User: Which surface of this ChrR-like cupin domain-containing protein does the nanobody cover?

Target sequence: MAKLYRLVSFLTLVAPTAGAEHGGMSETLEGPETPGYTWSELATAPSRALFPGIRLRPLWVGDNGASAQVVEIDPGACWEGIDVHEPGPEEVYVVSGTFNDGARDYPAGTFIHAPAGSWHVPQSRTGCVLFVFYPEG

Starting nanobody: QVQLVESGGGLVQPGGRLRLSCAASGFTFSTYAVQWYRQSPGTERELVAAINSRGEPLDYGDSVKGRFTISRDNAKTTVYLEMNSLKPEDTATYYCSASKNKILYWGRGTQVTVSS

Predicted complex (target, then binder):
């Protein structure tokens, strides 16, 4: 139910969305209604500043503490300290730009698995956008 | 309501010892990593030591490796920094920080002065 409360918050934010009226469009296959689906659009996701030039946009929180979010890093911005992955691993996909973890650059299209308990110093000379998923919280 | 409170700082002579404590409240301490940072006036904050939620040290700053030891007691919701063989260069304000993924909390700091 914690997942549902967070997803209900997102659904409440998008509750005025007009319902689908196009069941049975002629050149498409109909699917079931999608009970239990939730979604977030990045353009309207709320933004929280972490550091100068670094923002987090929460997308989803699951029942067991799993979560998904986008992290935006402006050109030249750097994490003010270390970023430790607790309690579980961090899965990162570089959506755009080049991400630097304090040791190497990762171009857009890179997937990174960071083991639980590992750490890095997120930064970007060019700016970047990251999708970040915490499967275990 | 979330608090990190550093203590144990003070004035000590070169070669001396101090133990810093960081007492935590208002959050589930046992799932957070903890770091000690330090900063002198006119310098950038630097990492001193880090420990994961399971009590395993992650890293020590190069200038303190072998002299400082980080440890934690989850039952007391406290992290410690044992500082041995102190040098004038260790003079700084020491801050603890607790982190869980992208959630960060900071203490207000405690002063350590190493001087003859």
């Amino acid at each position: 139910m914690a997942k549902l409360y967070r997803l209900v918050s997102f659904l409440t934010l998008v509750a005025p969305t007009a319902g689908a009226e196009h069941g049975g469009m002629s050149e498409t296959l109909e699917g079931p209604e999608t009970p239990g689906y939730t979604w977030s659009e990045l353009a309207t996701a709320p933004s929280r500043a972490l550091f100068p030039g670094i923002r987090l946009r929460p997308l989803w929180v699951g029942d067991n503490g799993a979560s998904a979010q986008v992290v935006e890093i402006d050109p030249g911005a750097c994490w003010e300290g270390i970023d430790v992955h607790e309690p579980g691993p961090e899965e990162v996909y570089v959506v755009s730009g080049t991400f630097n973890d304090g040791a190497r650059d990762y171009p857009a299209g890179t997937f990174i698995h960071a083991p639980a308990g590992s750490w890095h110093v997120p930064q970007s000379r060019t700016g970047c956008v990251l999708f970040v998923f915490y499967p275990e919280g | 309501q979330v608090q990190l409170v550093e203590s144990g700082g003070g004035l000590v002579q070169p070669g001396g010892r101090l133990r810093l404590s960081c007492a935590a409240s208002g959050f589930t301490f046992s799932t957070y990593a903890v770091q000690w940072y330090r900063q002198s006036p006119g310098t950038e904050r630097e990492l001193v030591a880090a420990i994961n939620s399971r009590g395993e040290p992650l890293d020590y700053g190069d200038s303190v490796k072998g002299r400082f030891t980080i440890s934690r007691d989850n039952a007391k919701t406290t992290v410690y920094l044992e500082m041995n063989s102190l040098k004038p260069e260790d003079t700084a304000t020491y801050y603890c920080s607790a982190s869980k993924n992208k959630i960060l909390y900071w203490g207000r700091g405690t002063q350590v002065t190493v001087s003859s």

Expert: It covers the target's stretch from W79 to E90, which mixes acidic and nonpolar side chains, along with neighboring L50, F51, L56, W119, Y134 and G137. Numbering runs sequentially along each chain, with no antibody scheme. Nothing here is measured in a lab: the structures are predicted, and each effect is judged by how a model rates the interface. Every mutant is compared with the parent, the best design up to that point.

User: What does T to S at position 31 of the binder do? This CDR1 threonine only grazes target E86.

Expert: It is predicted to be harmless, with no gain, so the parent stays. Serine grazes E86 too, suggesting that the missing methyl contributes little.

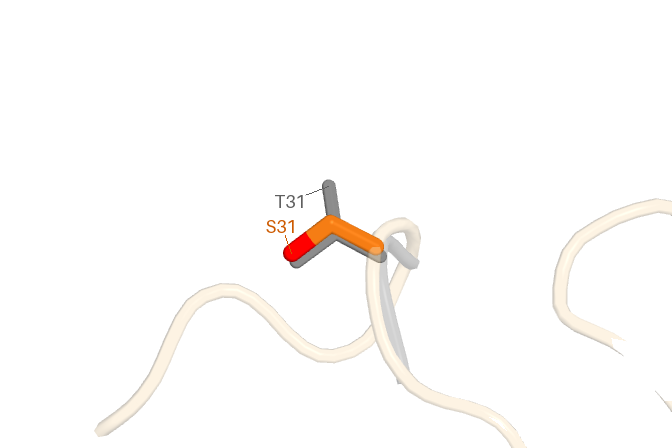
T to S at binder position 31, with no target residue near enough to draw; close-ups show old side chains in gray, new ones in orange and target residues in blue. Here and below, any dashes link polar atoms that lie close in one sampled model; the text goes by what most predictions agree on, which may be fewer bonds.

User: How about A to T at position 33 with L to R at position 58? Both rest against target V84, and L58, in CDR2, also meets W119.

Expert: The calculation strongly disfavors the pair, and the mutant has no reliable placement. Threonine may crowd V84, or arginine's charge may suit this nonpolar patch poorly.

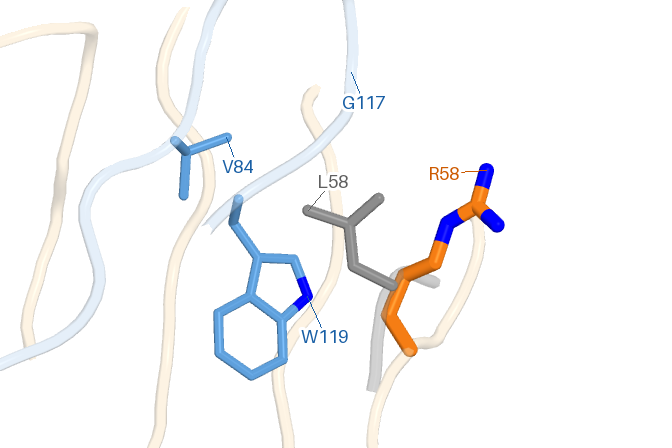
L to R at position 58, with target V84, G117 and W119.

User: In CDR3, N101 hydrogen bonds to the backbone of target V84, E86 and G137. K102 lies among target L50, L56, W79 and Y134, forming salt bridges with D83 and E90. What about N to F at position 101 with K to L at position 102?

Expert: The modelled interaction gets much weaker, and the pose is uncertain. Leucine cannot pair with the two acids, a plausible cause, though the phenylalanine's share is unknown.

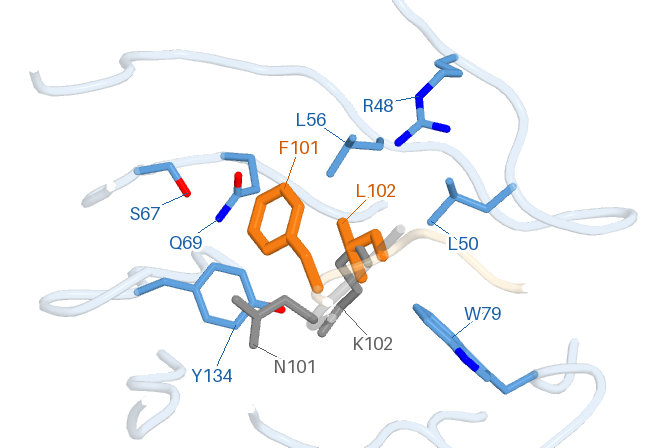
N to F at position 101 and K to L at position 102, with target residues including L50, L56, W79 and Y134.

User: Take S to H at position 53 and L to Y at position 58. In CDR2, S53 hydrogen bonds to target E86 through both backbone and side chain, while L58 covers V84 and W119.

Expert: This mutant scores far below the parent, with no dependable structure to inspect. Either ring might be too bulky for the space it inherits.

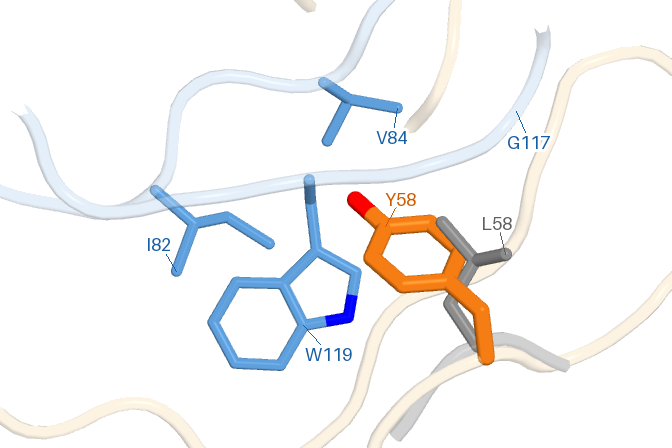
L to Y at position 58, overlaid on the parent's pose, with target I82, V84, G117 and W119.

User: And S to T at position 53 alone, at the same contact with target E86?

Expert: The calculation is indifferent, and serine stays. Threonine keeps a side-chain hydrogen bond to E86 and leans against it. The backbone bond from position 53 goes, while binder N101 gains one to E86. Retaining a small hydroxyl side chain probably explains the tolerance.

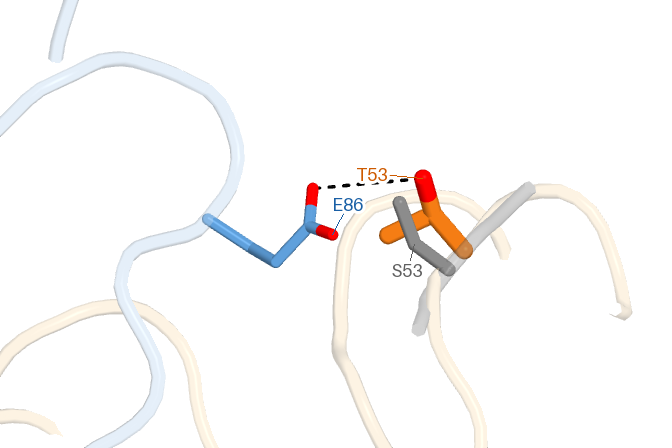
S to T at position 53, with target E86.

User: What follows from S to D at position 53 with K to Q at position 102? The old residues engage target E86 and the D83/E90 pair, respectively.

Expert: Together they are predicted to weaken binding greatly, and the model cannot settle on a pose. Both are suspect near an acidic surface: aspartate adds negative charge, and glutamine removes positive charge.

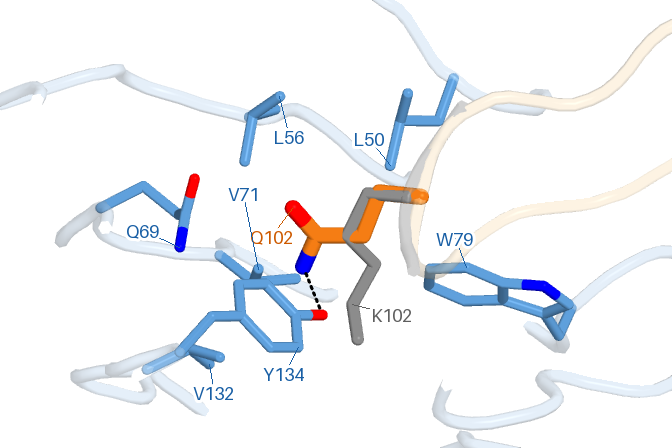
K to Q at position 102, with target residues including L50, L56, W79 and Y134.

User: Consider D to W at position 59 and N to I at position 101. D59, in CDR2, lies against target W119, and N101 bonds to the target's backbone.

Expert: The pair is predicted to be very harmful, leaving the new contacts unclear. Tryptophan may be too large, or isoleucine may fit poorly where asparagine offers hydrogen bonds.

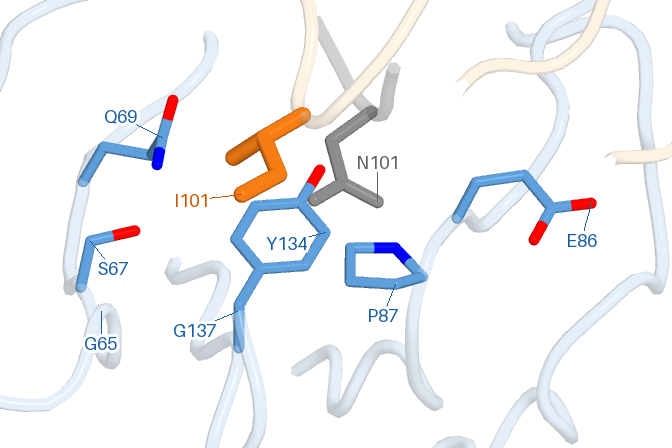
N to I at position 101, with target residues including E86, P87, Y134 and G137.

User: What about only D to N at position 59, beside target W119?

Expert: It scores level with the parent and is not kept. Asparagine makes the same contact with W119, so the negative charge appears dispensable.

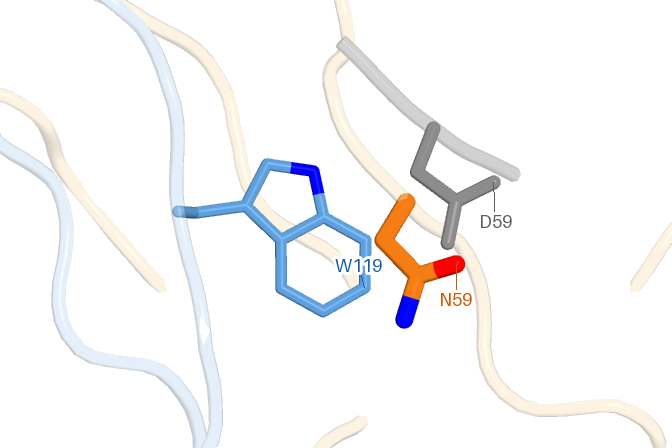
D to N at position 59, with target W119.

User: How does L to V at position 58 fare with N to T at position 101? L58 touches target V84 and W119, and N101 reaches Y134 and G137.

Expert: They are heavily disfavored by the calculation, and no trustworthy pose emerges. Both new side chains branch close to the backbone and may miss the old contacts, but their effects cannot be separated.

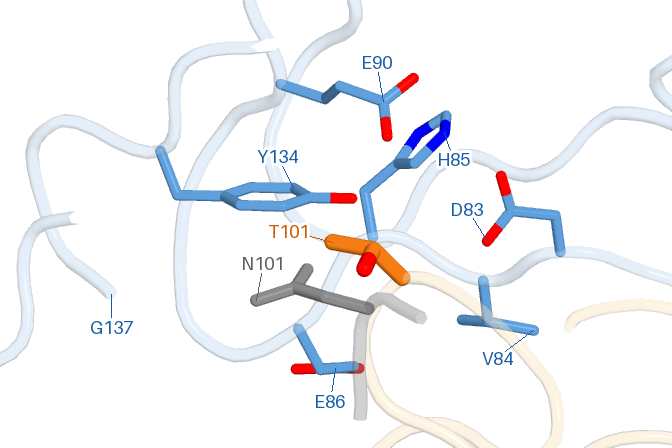
N to T at position 101, overlaid on the parent's pose, with target residues including D83, V84, E86 and Y134.

User: Suppose the only substitution is K to I at position 102, where lysine touches both the target's nonpolar pocket and its acids.

Expert: The modelled interaction gets weaker. Isoleucine still contacts target L56, W79 and Y134, but loses L50, the salt bridges to D83 and E90, and a hydrogen bond to Y134. The pocket seems to favor lysine's combination of a hydrocarbon stem and a charged tip, which also fits the poor leucine and glutamine mutants.

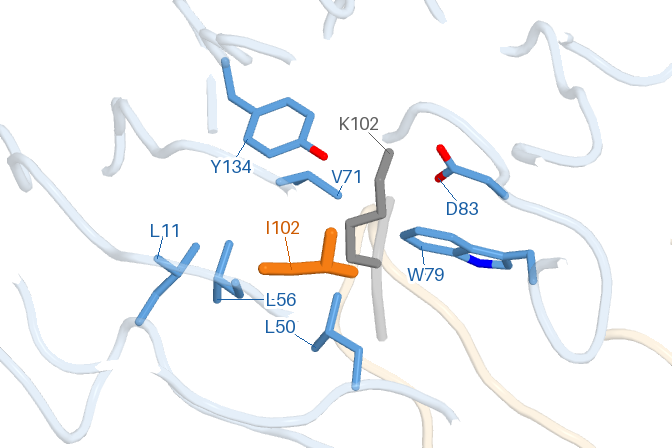
K to I at position 102, with target residues including L56, W79, D83 and Y134.

User: What of L to I at position 58 with S to L at position 99? L58 sits against target V84 and W119, and S99, in CDR3, just brushes V84.

Expert: The mutant falls far below the parent in the calculation, and its placement is doubtful. Altered branching at 58 could spoil the fit, or leucine at 99 could bring a nonpolar group against polar target atoms.

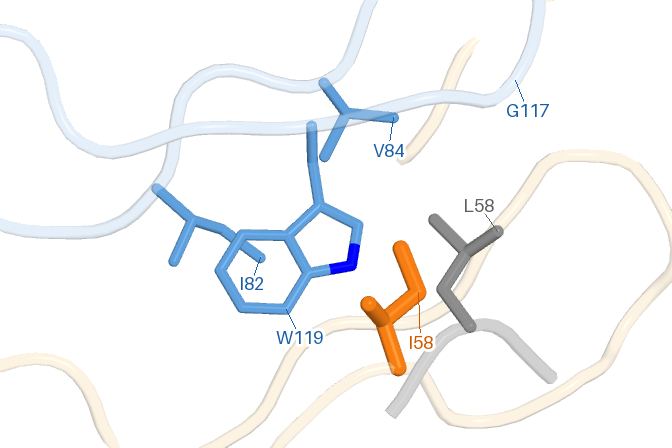
L to I at position 58, with target I82, V84, G117 and W119.

User: And Q to D at position 35 with D to E at position 59? Q35, in CDR1, contacts target I82, and D59 contacts W119.

Expert: Predicted binding weakens sharply, with no convincing pose. Burying an aspartate near I82 could be costly, although the longer acid at 59 may also matter.

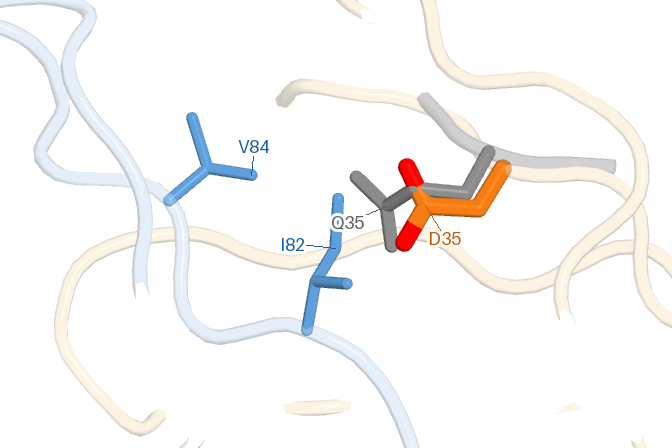
Q to D at position 35, with target I82 and V84.

User: What happens with S to Q at position 99 and N to Y at position 101? S99 hardly reaches target V84, while N101 bonds to the backbone of V84, E86 and G137.

Expert: The calculation favors this mutant, which becomes the parent. Q99 hydrogen bonds to target D83 and the V84 backbone. Y101 lies along E86, P87, G88, Y134 and G137, with hydrogen bonds to the backbone of E86, G88 and G137. Binder Q35 loses its I82 contact, and K102 fits less closely against D83 while keeping the salt bridge. Longer reach with hydrogen bonding plausibly explains the gain, but neither substitution can take sole credit.

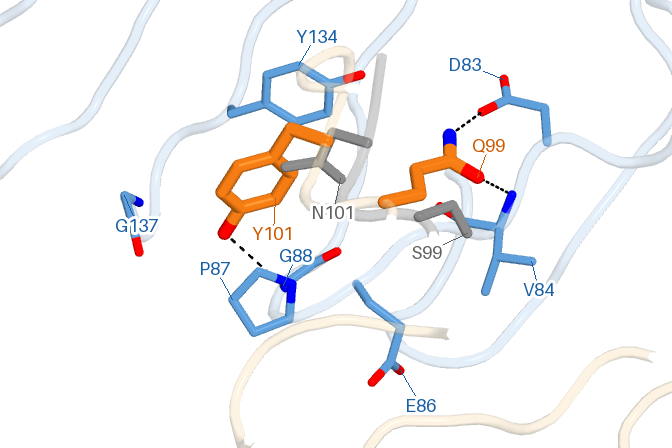
S to Q at position 99 and N to Y at position 101, with target residues including D83, V84, E86, G88 and Y134.

User: On that parent, what does K to R at position 100 do? This CDR3 lysine rests against target P87.

Expert: It is predicted to strengthen binding and is carried forward. Arginine keeps the P87 contact and adds a hydrogen bond to the backbone of target G137. The charge is unchanged, so the benefit likely comes from its broader, hydrogen-donating tip.

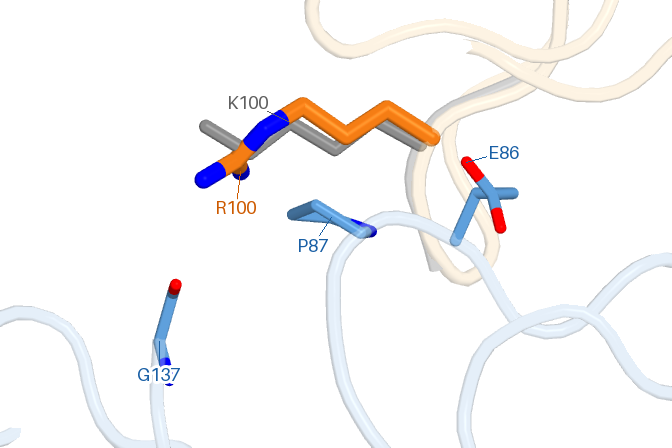
K to R at position 100, with target E86, P87 and G137.

User: In CDR2, N52 skims target E86 and P57 makes no lasting target contact. How about N to G at position 52 with P to V at position 57?

Expert: The pair scores above the parent, and both are kept. G52 still only skims E86, and V57 stays clear of the target. Elsewhere, binder L104 gains contact with target W79, while binder E56 comes close to the like-charged E86. These contacts do not clearly explain the gain; the loop may simply settle differently.

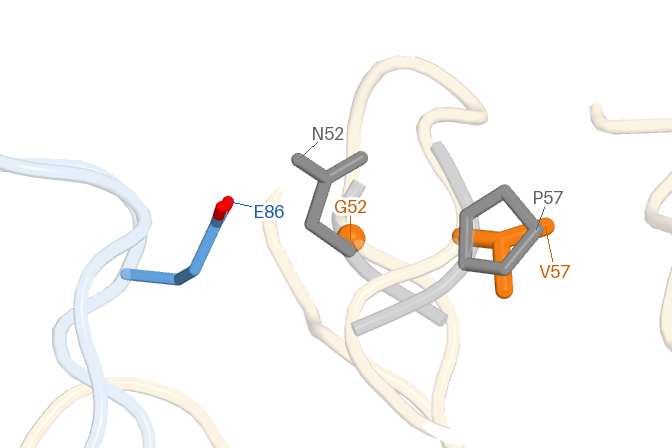
N to G at position 52 and P to V at position 57, with target E86.

User: What about S to Q at position 53 with R to V at position 54? S53 hydrogen bonds to target E86, and R54 lightly touches E86 and P87.

Expert: They are predicted to be very harmful, and the pose cannot be trusted. Glutamine may be too long for serine's place, and valine removes a positive charge near E86.

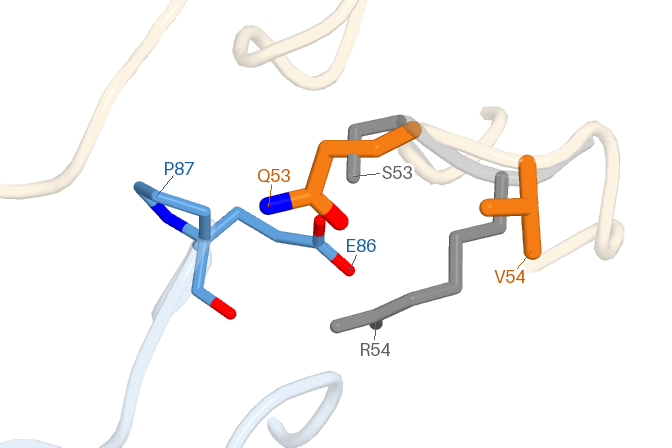
S to Q at position 53 and R to V at position 54, overlaid on the parent's pose, with target E86 and P87.

User: And G to R at position 52 with R to V at position 100? G52 is at the edge of target E86, while R100 engages P87 and G137.

Expert: The modelled interaction gets much weaker. R52 forms a salt bridge with E86 and touches target G117, but the binder shifts. V100 has no stable contact, and Q99 loses its hydrogen bond to D83. The new salt bridge and a few contacts gained elsewhere apparently cannot repay these losses, though either substitution might drive the shift.

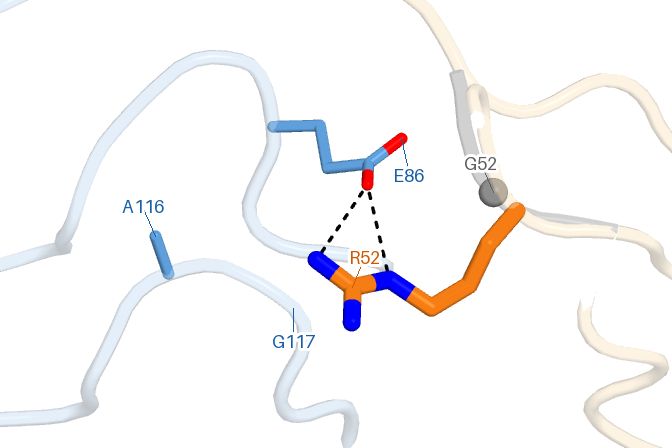
G to R at position 52, with target E86, A116 and G117.

User: What does T to S at position 31 do with Y to F at position 32? T31 now lies against target P87, and Y32 has no consistent contact.

Expert: The pair is predicted to be harmless but no help, so the parent stands. S31 keeps the P87 contact and F32 remains uninvolved, suggesting that neither the methyl nor the ring hydroxyl matters much.

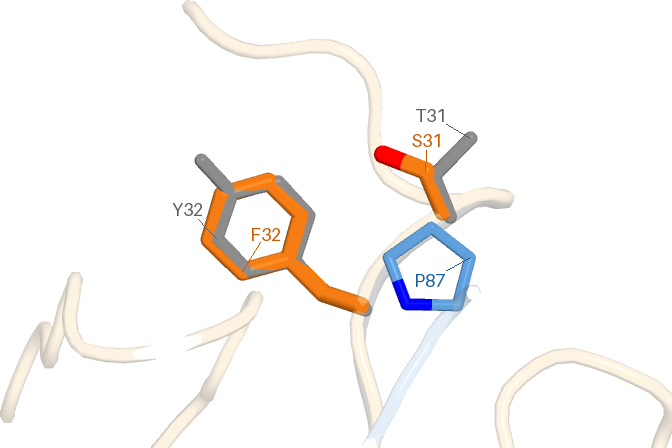
T to S at position 31 and Y to F at position 32, with target P87.

User: Which design is best overall?

Expert: The one carrying G52, V57, Q99, R100 and Y101. It scores far above the start, with a confidently predicted interface.

Its sequence is: QVQLVESGGGLVQPGGRLRLSCAASGFTFSTYAVQWYRQSPGTERELVAAIGSRGEVLDYGDSVKGRFTISRDNAKTTVYLEMNSLKPEDTATYYCSAQRYKILYWGRGTQVTVSS

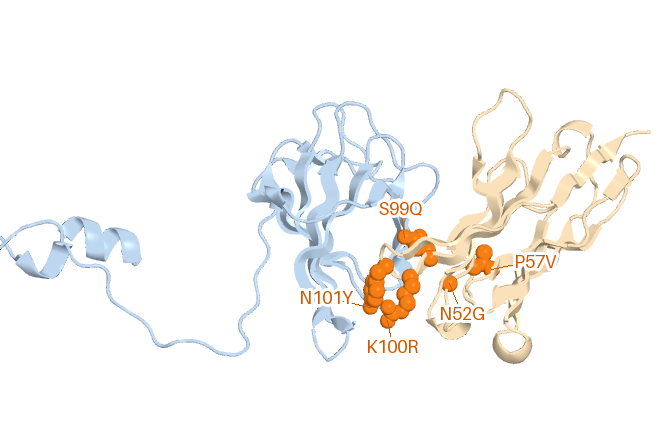
The whole final complex, with the target in pale blue, the binder in pale orange and side chains that differ from the start as orange spheres.

User: So what does this target want from a binder?

Expert: The predictions favor a CDR3 that combines close fit with hydrogen bonding. Lysine at binder position 102 spans the target's L56/W79/Y134 pocket to reach D83 and E90, and arginine at 100 reaches the G137 backbone. Glutamine at 99 and tyrosine at 101, supported as a pair, engage the target from D83 to G88. Binder L104 covers target F51 and W79.

Around that core, the predictions favor a small hydroxyl side chain at 53 for target E86, and keeping nonpolar A33 and L58 against V84. Framework Y37 and L47 hold the target's G81 and I82 region, and R45 pairs with E80. Glycine at 52 with valine at 57 is favored for unclear reasons, while 31, 32 and 59 tolerate the conservative substitutions S, F and N.

The clearest thing to avoid is losing the charge at 102. Replacing L58, putting a larger or acidic residue at 53, and adding an acid at 35 are also suspect, though each is disfavored only alongside another substitution.